Target, the ubiquitin-like-conjugating enzyme ATG10 from Saccharomyces: MIPYQEWHSQLQSLYDSQIFHNWALCQDVHLNDEKDGLLLRLIPTRQLQKNTERIENKLLNHIELYLTYSKVYNEPLLLLRIWEEKSIDGIPMTKLMLPTDIESLLDVQGKFQLGLDTIINLEGSVWYSFHPCDTSCIVGDQAEFMSTYLRRWVSIFIFSWLGYEDS

Starting minibinder: MAEKLLEEIKSAKTFKELRKAVKNVRKFFGLDPSSPPYSIDLKNPEQKKLFLKFADAIYEFFKKQ

A model of the two together, with the target as the first chain:
């Protein structure tokens, strides 16, 4: 677990470091008004575009990640949505990918550690949440590791996964 | 073995080199290199300590971008 004040402080430090602004796949970085939520807009990786074979070769437009805090669990929460490009009567349009397509694209069908959450007041839209088993064990929440908690969380759940392209 | 994998991450200069090193690290921990890391059983204190070192090394690469 991480206290909200530590989350808030570490998220601001992470944003101020410009680590996401300098990430080549990251097009936009937006810190919310409360400065406790961070929205990232990403270019789909080559591997994800190749994986669209699993979903009828739908065209990926962009990925959004929302880094937020769960007051219920006192831990970071990673939200995902994916936008696809679709042509309707020759007119290109962007639409939100359905959760079942996301599960197929990520090859996570049948894994109960992923959930669909509705966050109505976050732009009135549906987000796919990652619910990792035992975040505190994975990231380390002991006092001696607390000051670098968010750095490790980002490295594990964002960079190690989304920074990975198949060669 | 583990020291060699950690050195590979620390010595990576390109995104391609880092990706290759991280793929090897994920294999070392028995993780699927193509899926999000949903569950990792790090009950061994030495494995946990090592995993945290890999996480820090990956972060430092992105910080230097």
């Amino acid at each position: 677990m991480i206290p909200y004040q530590e989350w808030h402080s570490q998220l601001q430090s992470l944003y101020d470091s410009q680590i996401f602004h300098n990430w080549a796949l990251c097009q936009d970085v937006h810190l919310n008004d409360e400065k406790d939520g961070l929205l990232l807009r990403l270019i789909p990786t080559r591997q994800l575009q190749k994986n669209t074979e699993r979903i009828e070769n739908k065209l990926l437009n962009h990925i959004e990640l929302y880094l937020t805090y769960s007051k219920v669990y006192n831990e970071p929460l990673l939200l995902l949505r994916i936008w696809e490009e679709k042509s309707i009567d020759g007119i290109p349009m962007t639409k939100l990918m359905l959760p079942t397509d996301i599960e197929s694209l990520l090859d996570v069908q049948g894994k109960f550690q992923l959930g669909l959450d509705t966050i109505i007041n976050l732009e009135g839209s549906v987000w796919y949440s990652f619910h990792p088993c035992d975040t505190s064990c994975i990231v380390g929440d002991q006092a001696e590791f607390m000051s670098t908690y968010l750095r490790r969380w980002v490295s594990i759940f964002i960079f190690s996964w989304l920074g990975y392209e198949d060669s | 073995m583990a020291e060699k994998l950690l050195e590979e991450i620390k010595s990576a200069k390109t995104f391609k080199e880092l990706r290759k090193a991280v793929k090897n690290v994920r294999k070392f921990f028995g993780l699927d290199p193509s899926s999000p890391p949903y569950s990792i059983d790090l009950k061994n204190p030495e494995q946990k300590k090592l995993f945290l070192k890999f996480a820090d090394a990956i972060y430092e690469f992105f910080k230097k971008q």

All structures and effects on binding were predicted computationally, and none was measured.

## P36Y

Set against the starting design, the P36Y mutant was predicted to bind more weakly. P36, in a binder loop, had rested on the target's F130 and W161. With tyrosine there, the binder could not be placed reliably, so a compact, rigid proline may have suited this aromatic patch better.

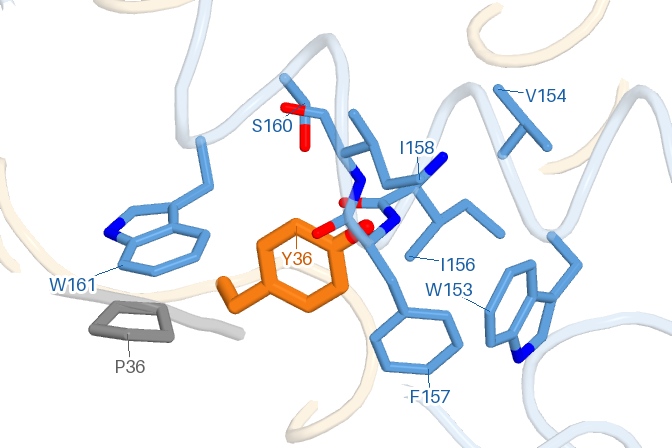
P36Y overlaid on the earlier pose near target I156, F157 and W161, with the old side chain gray, the new one orange and target residues blue. In every panel, a dashed line is a polar contact in that particular model; only those that persist from model to model count as bonds in the text.

## A55L/Y59I

Predicted affinity was compromised for A55L/Y59I. In binder helix 3, A55 had lain against target R152 and I156, with a backbone hydrogen bond to S155, while the binder's Y59 had covered target L14, I19 and R151. The mutant had no dependable binding mode, and either swap could have been responsible.

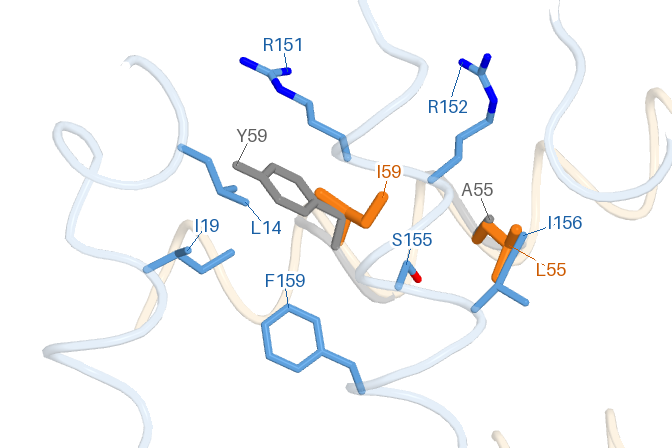
A55L/Y59I overlaid on the earlier pose, with target L14, I19, R151, R152 and I156.

## R19N/F62L

With R19N/F62L, the complex was expected to form less readily. R19 in binder helix 2 had leaned on target Y164 and E165, and F62 in helix 3 on target I19, W23 and F159. Both swaps made side chains smaller and may have cost packing, but the mutant's placement was too uncertain to tell.

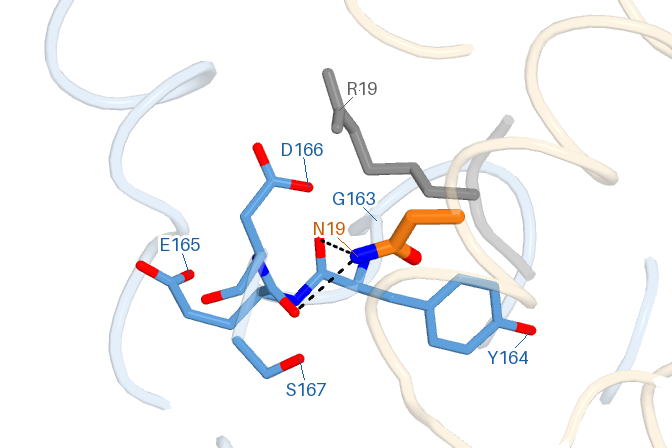
R19N beside target Y164, E165 and D166.

## R26H

The binder with R26H was a comparable hit in the predictions, and the starting design remained the incumbent. The arginine, in binder helix 2, had only grazed target S160 and W161, and histidine grazed S160 alone. There was apparently little contact to lose.

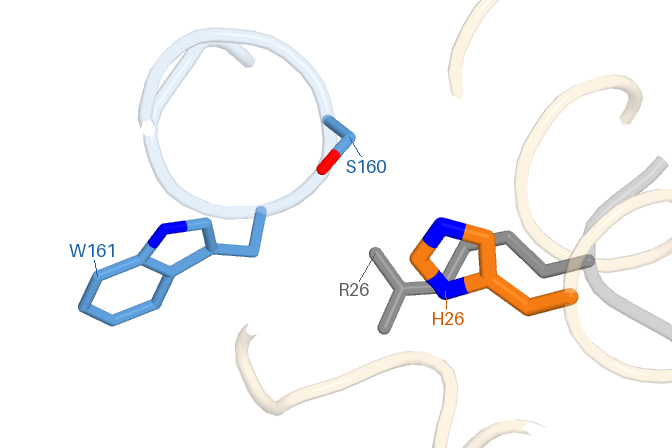
R26H beside target S160 and W161.

## F15N

F15N probably made no difference to modelled binding and was not kept. F15 in binder helix 2 had packed against target E165, whereas asparagine just brushed Y164 and E165. An aromatic ring seemed dispensable here.

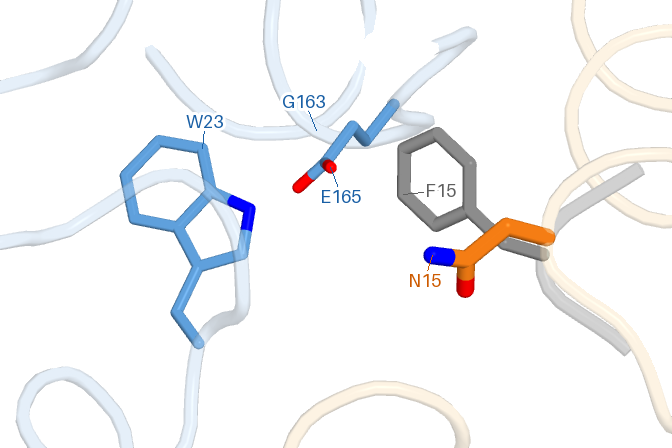
F15N with target W23, G163 and E165.

## S35E

Compared with the incumbent, the S35E mutant was predicted to bind more weakly. The binder's loop serine had sat at the fringe of target L106, D107 and W161, and the mutant gave no trustworthy pose. A longer, negatively charged side chain may have been unwelcome beside the target's acidic D107.

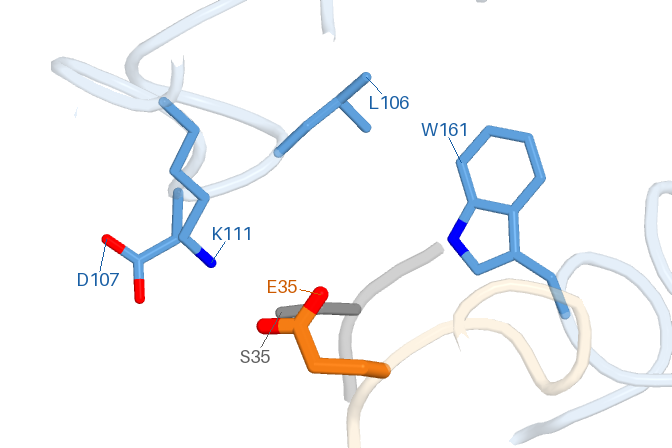
S35E overlaid on the earlier pose, with target L106, D107, K111 and W161.

## R26K

Predicted affinity improved with R26K, which became the incumbent. Where the binder's arginine had skimmed target S160 and W161, lysine packed against S160 and hydrogen-bonded to its backbone, although binder V22 lost its own contact with that serine. Lysine's small, flexible tip plausibly reached a backbone carbonyl that neither arginine nor histidine had engaged.

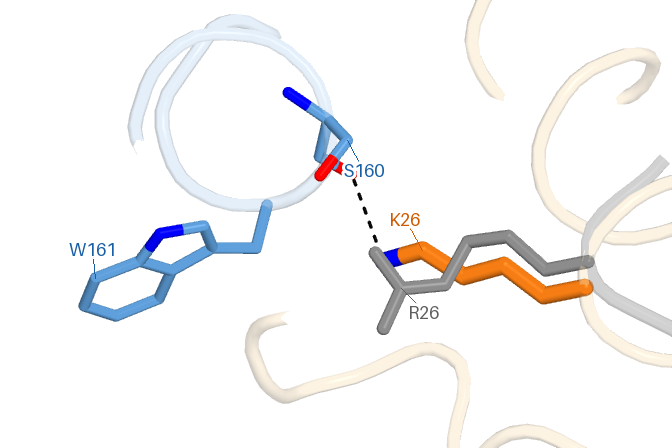
R26K beside target S160 and W161.

## P36D

After P36D, the complex was expected to form far less readily. The binder's loop proline had lain on target W161 in the incumbent, and the mutant found no well-defined position. Aspartate likely both loosened the loop and put a charge against a nonpolar surface, where shedding water is costly.

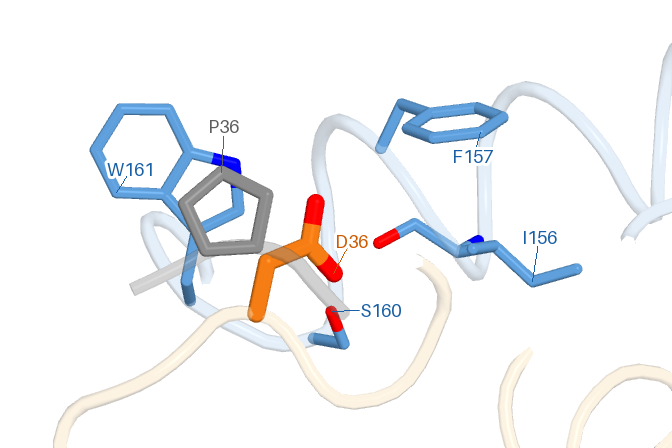
P36D overlaid on the earlier pose, with target I156, F157, S160 and W161.

## D56G

The binder with D56G was a far weaker predicted hit than the incumbent. D56 in binder helix 3 had formed a salt bridge with target R151 and rested against R152. The mutant could not be positioned with confidence. Glycine removed the charge facing these arginines and may also have destabilized the helix.

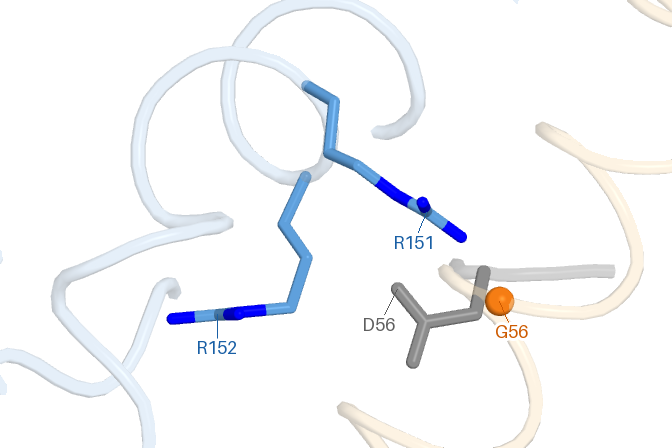
D56G overlaid on the earlier pose, with target R151 and R152.

## P36L

P36L was predicted to impair binding. Leucine still touched target W161, but further along the binder loop, Y38 lost target F130 and I40 lost target I138. Together with the tyrosine and aspartate mutants, this suggested that proline held the loop in shape, a job that hydrophobicity alone could not do.

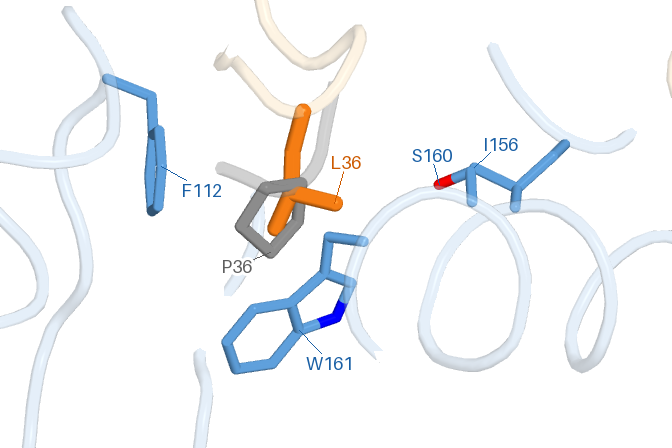
P36L with target F112, I156, S160 and W161.

## K26R/S34A

The K26R/S34A mutant bound more weakly than the incumbent in the predictions. Restoring arginine at binder position 26 gave up the hydrogen bond to the backbone of target S160. In the binder loop, A34 lost serine's faint contact with target W161, while binder S35 gained a hydrogen bond to the backbone of target L106. The result fitted the earlier preference for lysine, though S34A may have contributed.

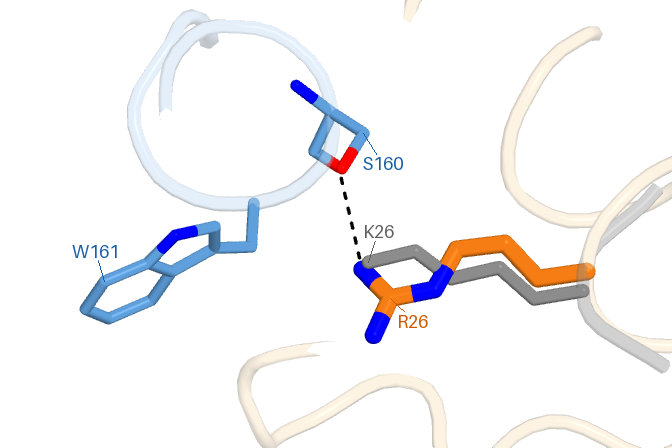
K26R beside target S160 and W161.

## K26E/A55L

Computed affinity was severely compromised for K26E/A55L, and no reliable complex emerged. Glutamate at binder position 26 could not have donated lysine's hydrogen bond to the backbone of target S160. Leucine at binder position 55, facing target R152 and I156, again accompanied a loss, but it was never tested alone.

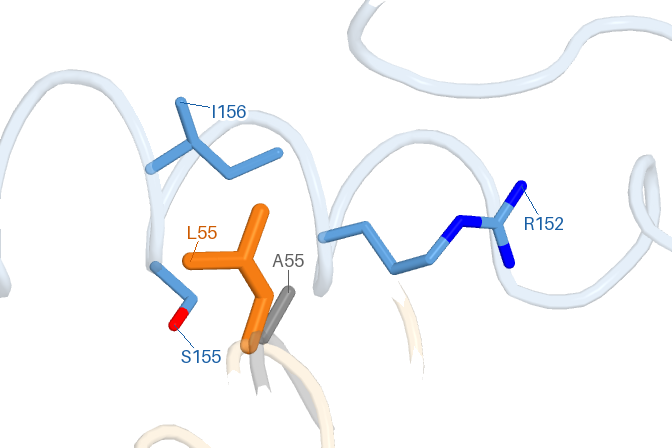
A55L overlaid on the earlier pose, with target R152, S155 and I156.

## F62M

With F62M, the complex was predicted to form less readily. The phenylalanine in binder helix 3 had spanned target I19, W23, F159 and G163, whereas methionine retained only W23 and F159. A broad, flat ring seemed to cover this nonpolar patch better than a slender chain.

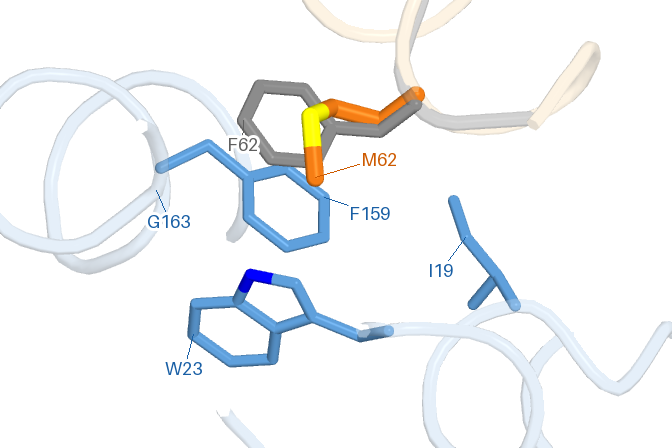
F62M with target I19, W23, F159 and G163.

## L52Y

The binder with L52Y was a far stronger predicted hit and became the incumbent, retaining R26K. Leucine in binder helix 3 had packed against target V139, F145 and R152. Tyrosine kept those contacts, added G140, and hydrogen-bonded to the target backbone at C137 and G140. Elsewhere, binder L42 took over from K48 against target C137, and binder Y38 lost target F130. The gain plausibly came from a ring that preserved the packing while carrying a hydroxyl to the target's backbone.

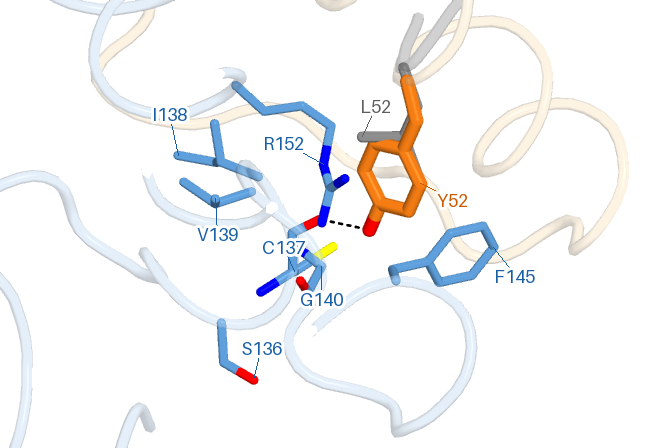
L52Y with target C137, V139, G140, F145 and R152.

## A55Y/E60D

A55Y/E60D was predicted to improve binding, and both helix 3 swaps joined the incumbent. Binder Y55 kept the backbone hydrogen bond to target S155 and the contact with I156, left R152, and packed against S155 and S160. Binder D60 lost the salt bridge that glutamate had made with target R151.

The wider interface shifted too. Binder S34 and Y59 gained backbone hydrogen bonds to target W161 and S155, respectively, and Y59 reached target F159. Meanwhile, binder K26 lost its hydrogen bond to target S160, and binder F51 and I58 lost their packing against target I156 and S155. Tyrosine's larger surface may have helped, but neither swap was isolated.

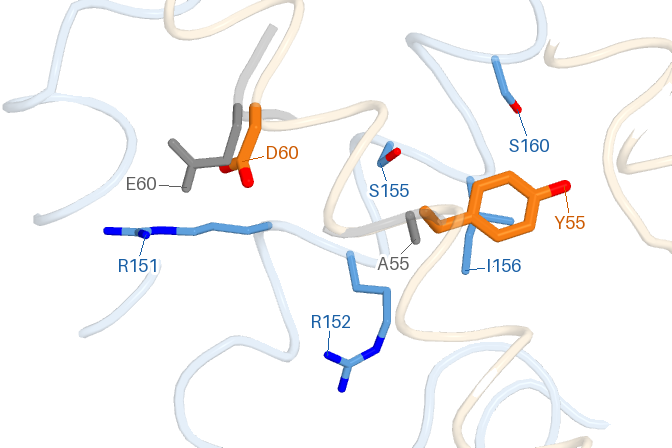
A55Y/E60D with target R151, R152, S155, I156 and S160.

## Y38H/I58Y

Against the incumbent, the Y38H/I58Y mutant was predicted to bind far more weakly. Y38 in the binder loop had rested on target C133, the two joined by a hydrogen bond between their backbones. Histidine instead bonded to the backbone of target K111 and touched F112 and I138. In binder helix 3, Y58 turned glancing contacts with target S155, F159 and S160 into packing and hydrogen-bonded to target Y164.

Binder Y55 and D56 also gained packing against target R152, but binder L18, D32 and S34 lost their respective links to target Y164, K111 and W161. The new contacts apparently did not make up for those they displaced.

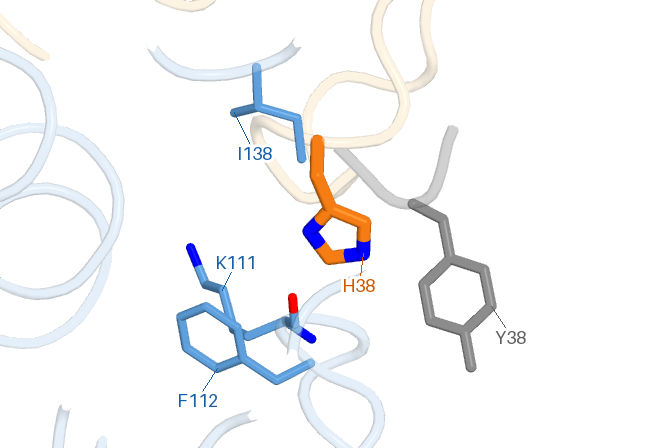
Y38H with target K111, F112 and I138, the old binder overlaid on the new pose.

## I40V/D56Y

Predicted affinity fell sharply for I40V/D56Y. I40 in the binder loop had touched target I138, and binder D56 was by now salt-bridged to target R152. The mutant's pose was uncertain. Loss of the charge was a plausible cause given D56G, though the shorter valine could also have mattered.

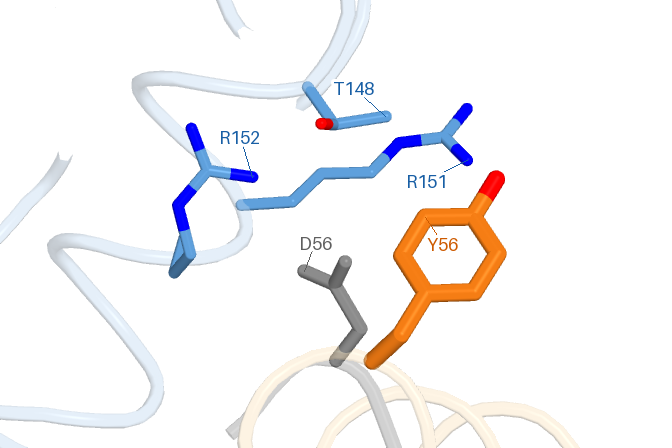
D56Y overlaid on the earlier pose, with target T148, R151 and R152.

## D56I

With D56I, the complex was expected to form far less readily, and no convincing arrangement was found. Isoleucine could not replace the binder's salt bridge to target R152. Tiny, aromatic and branched replacements had all appeared in much poorer mutants, pointing to the missing carboxylate more than to size.

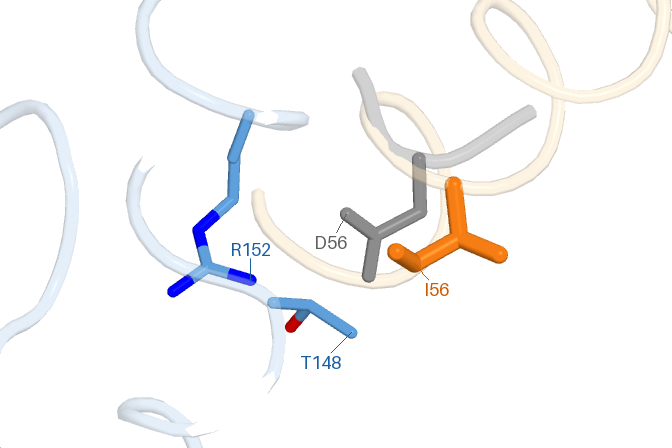
D56I overlaid on the earlier pose, with target T148 and R152.

## Overall design and target preferences

The best design in the series carried R26K/L52Y/A55Y/E60D. It had a confidently modelled interface and was predicted to bind far better than the start.

Final sequence: MAEKLLEEIKSAKTFKELRKAVKNVKKFFGLDPSSPPYSIDLKNPEQKKLFYKFYDAIYDFFKKQ

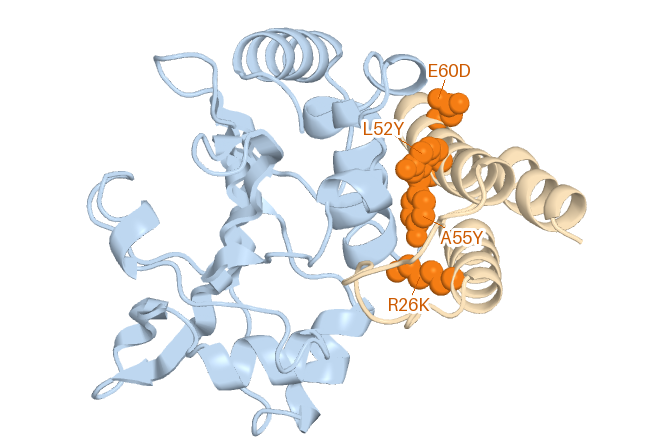
The whole final complex, with the target pale blue, the binder pale orange and the R26K/L52Y/A55Y/E60D side chains as orange spheres.

The predictions favored an aromatic face on binder helix 3. The clearest gain came from tyrosine at 52, which combined packing against target V139, F145 and R152 with hydrogen bonds to the target backbone. Phenylalanine was preferred at binder position 62, against target W23 and F159. Binder Y55 and Y59 covered the target helix around S155, although swaps at those positions were tested only in pairs. Among these rings, the predictions favored aspartate at 56, opposite the target's R151 and R152.

In the binder loop, they favored proline at 36 against target W161, with less direct support for binder Y38 and I40 against target C133 and I138. Lysine was the best residue tried at binder position 26, though its hydrogen bond did not persist in the final complex. The changes to avoid, as predicted, were removing the binder's charge at 56, replacing its proline at 36, giving up its ring at 62, and placing glutamate at 35 beside target D107.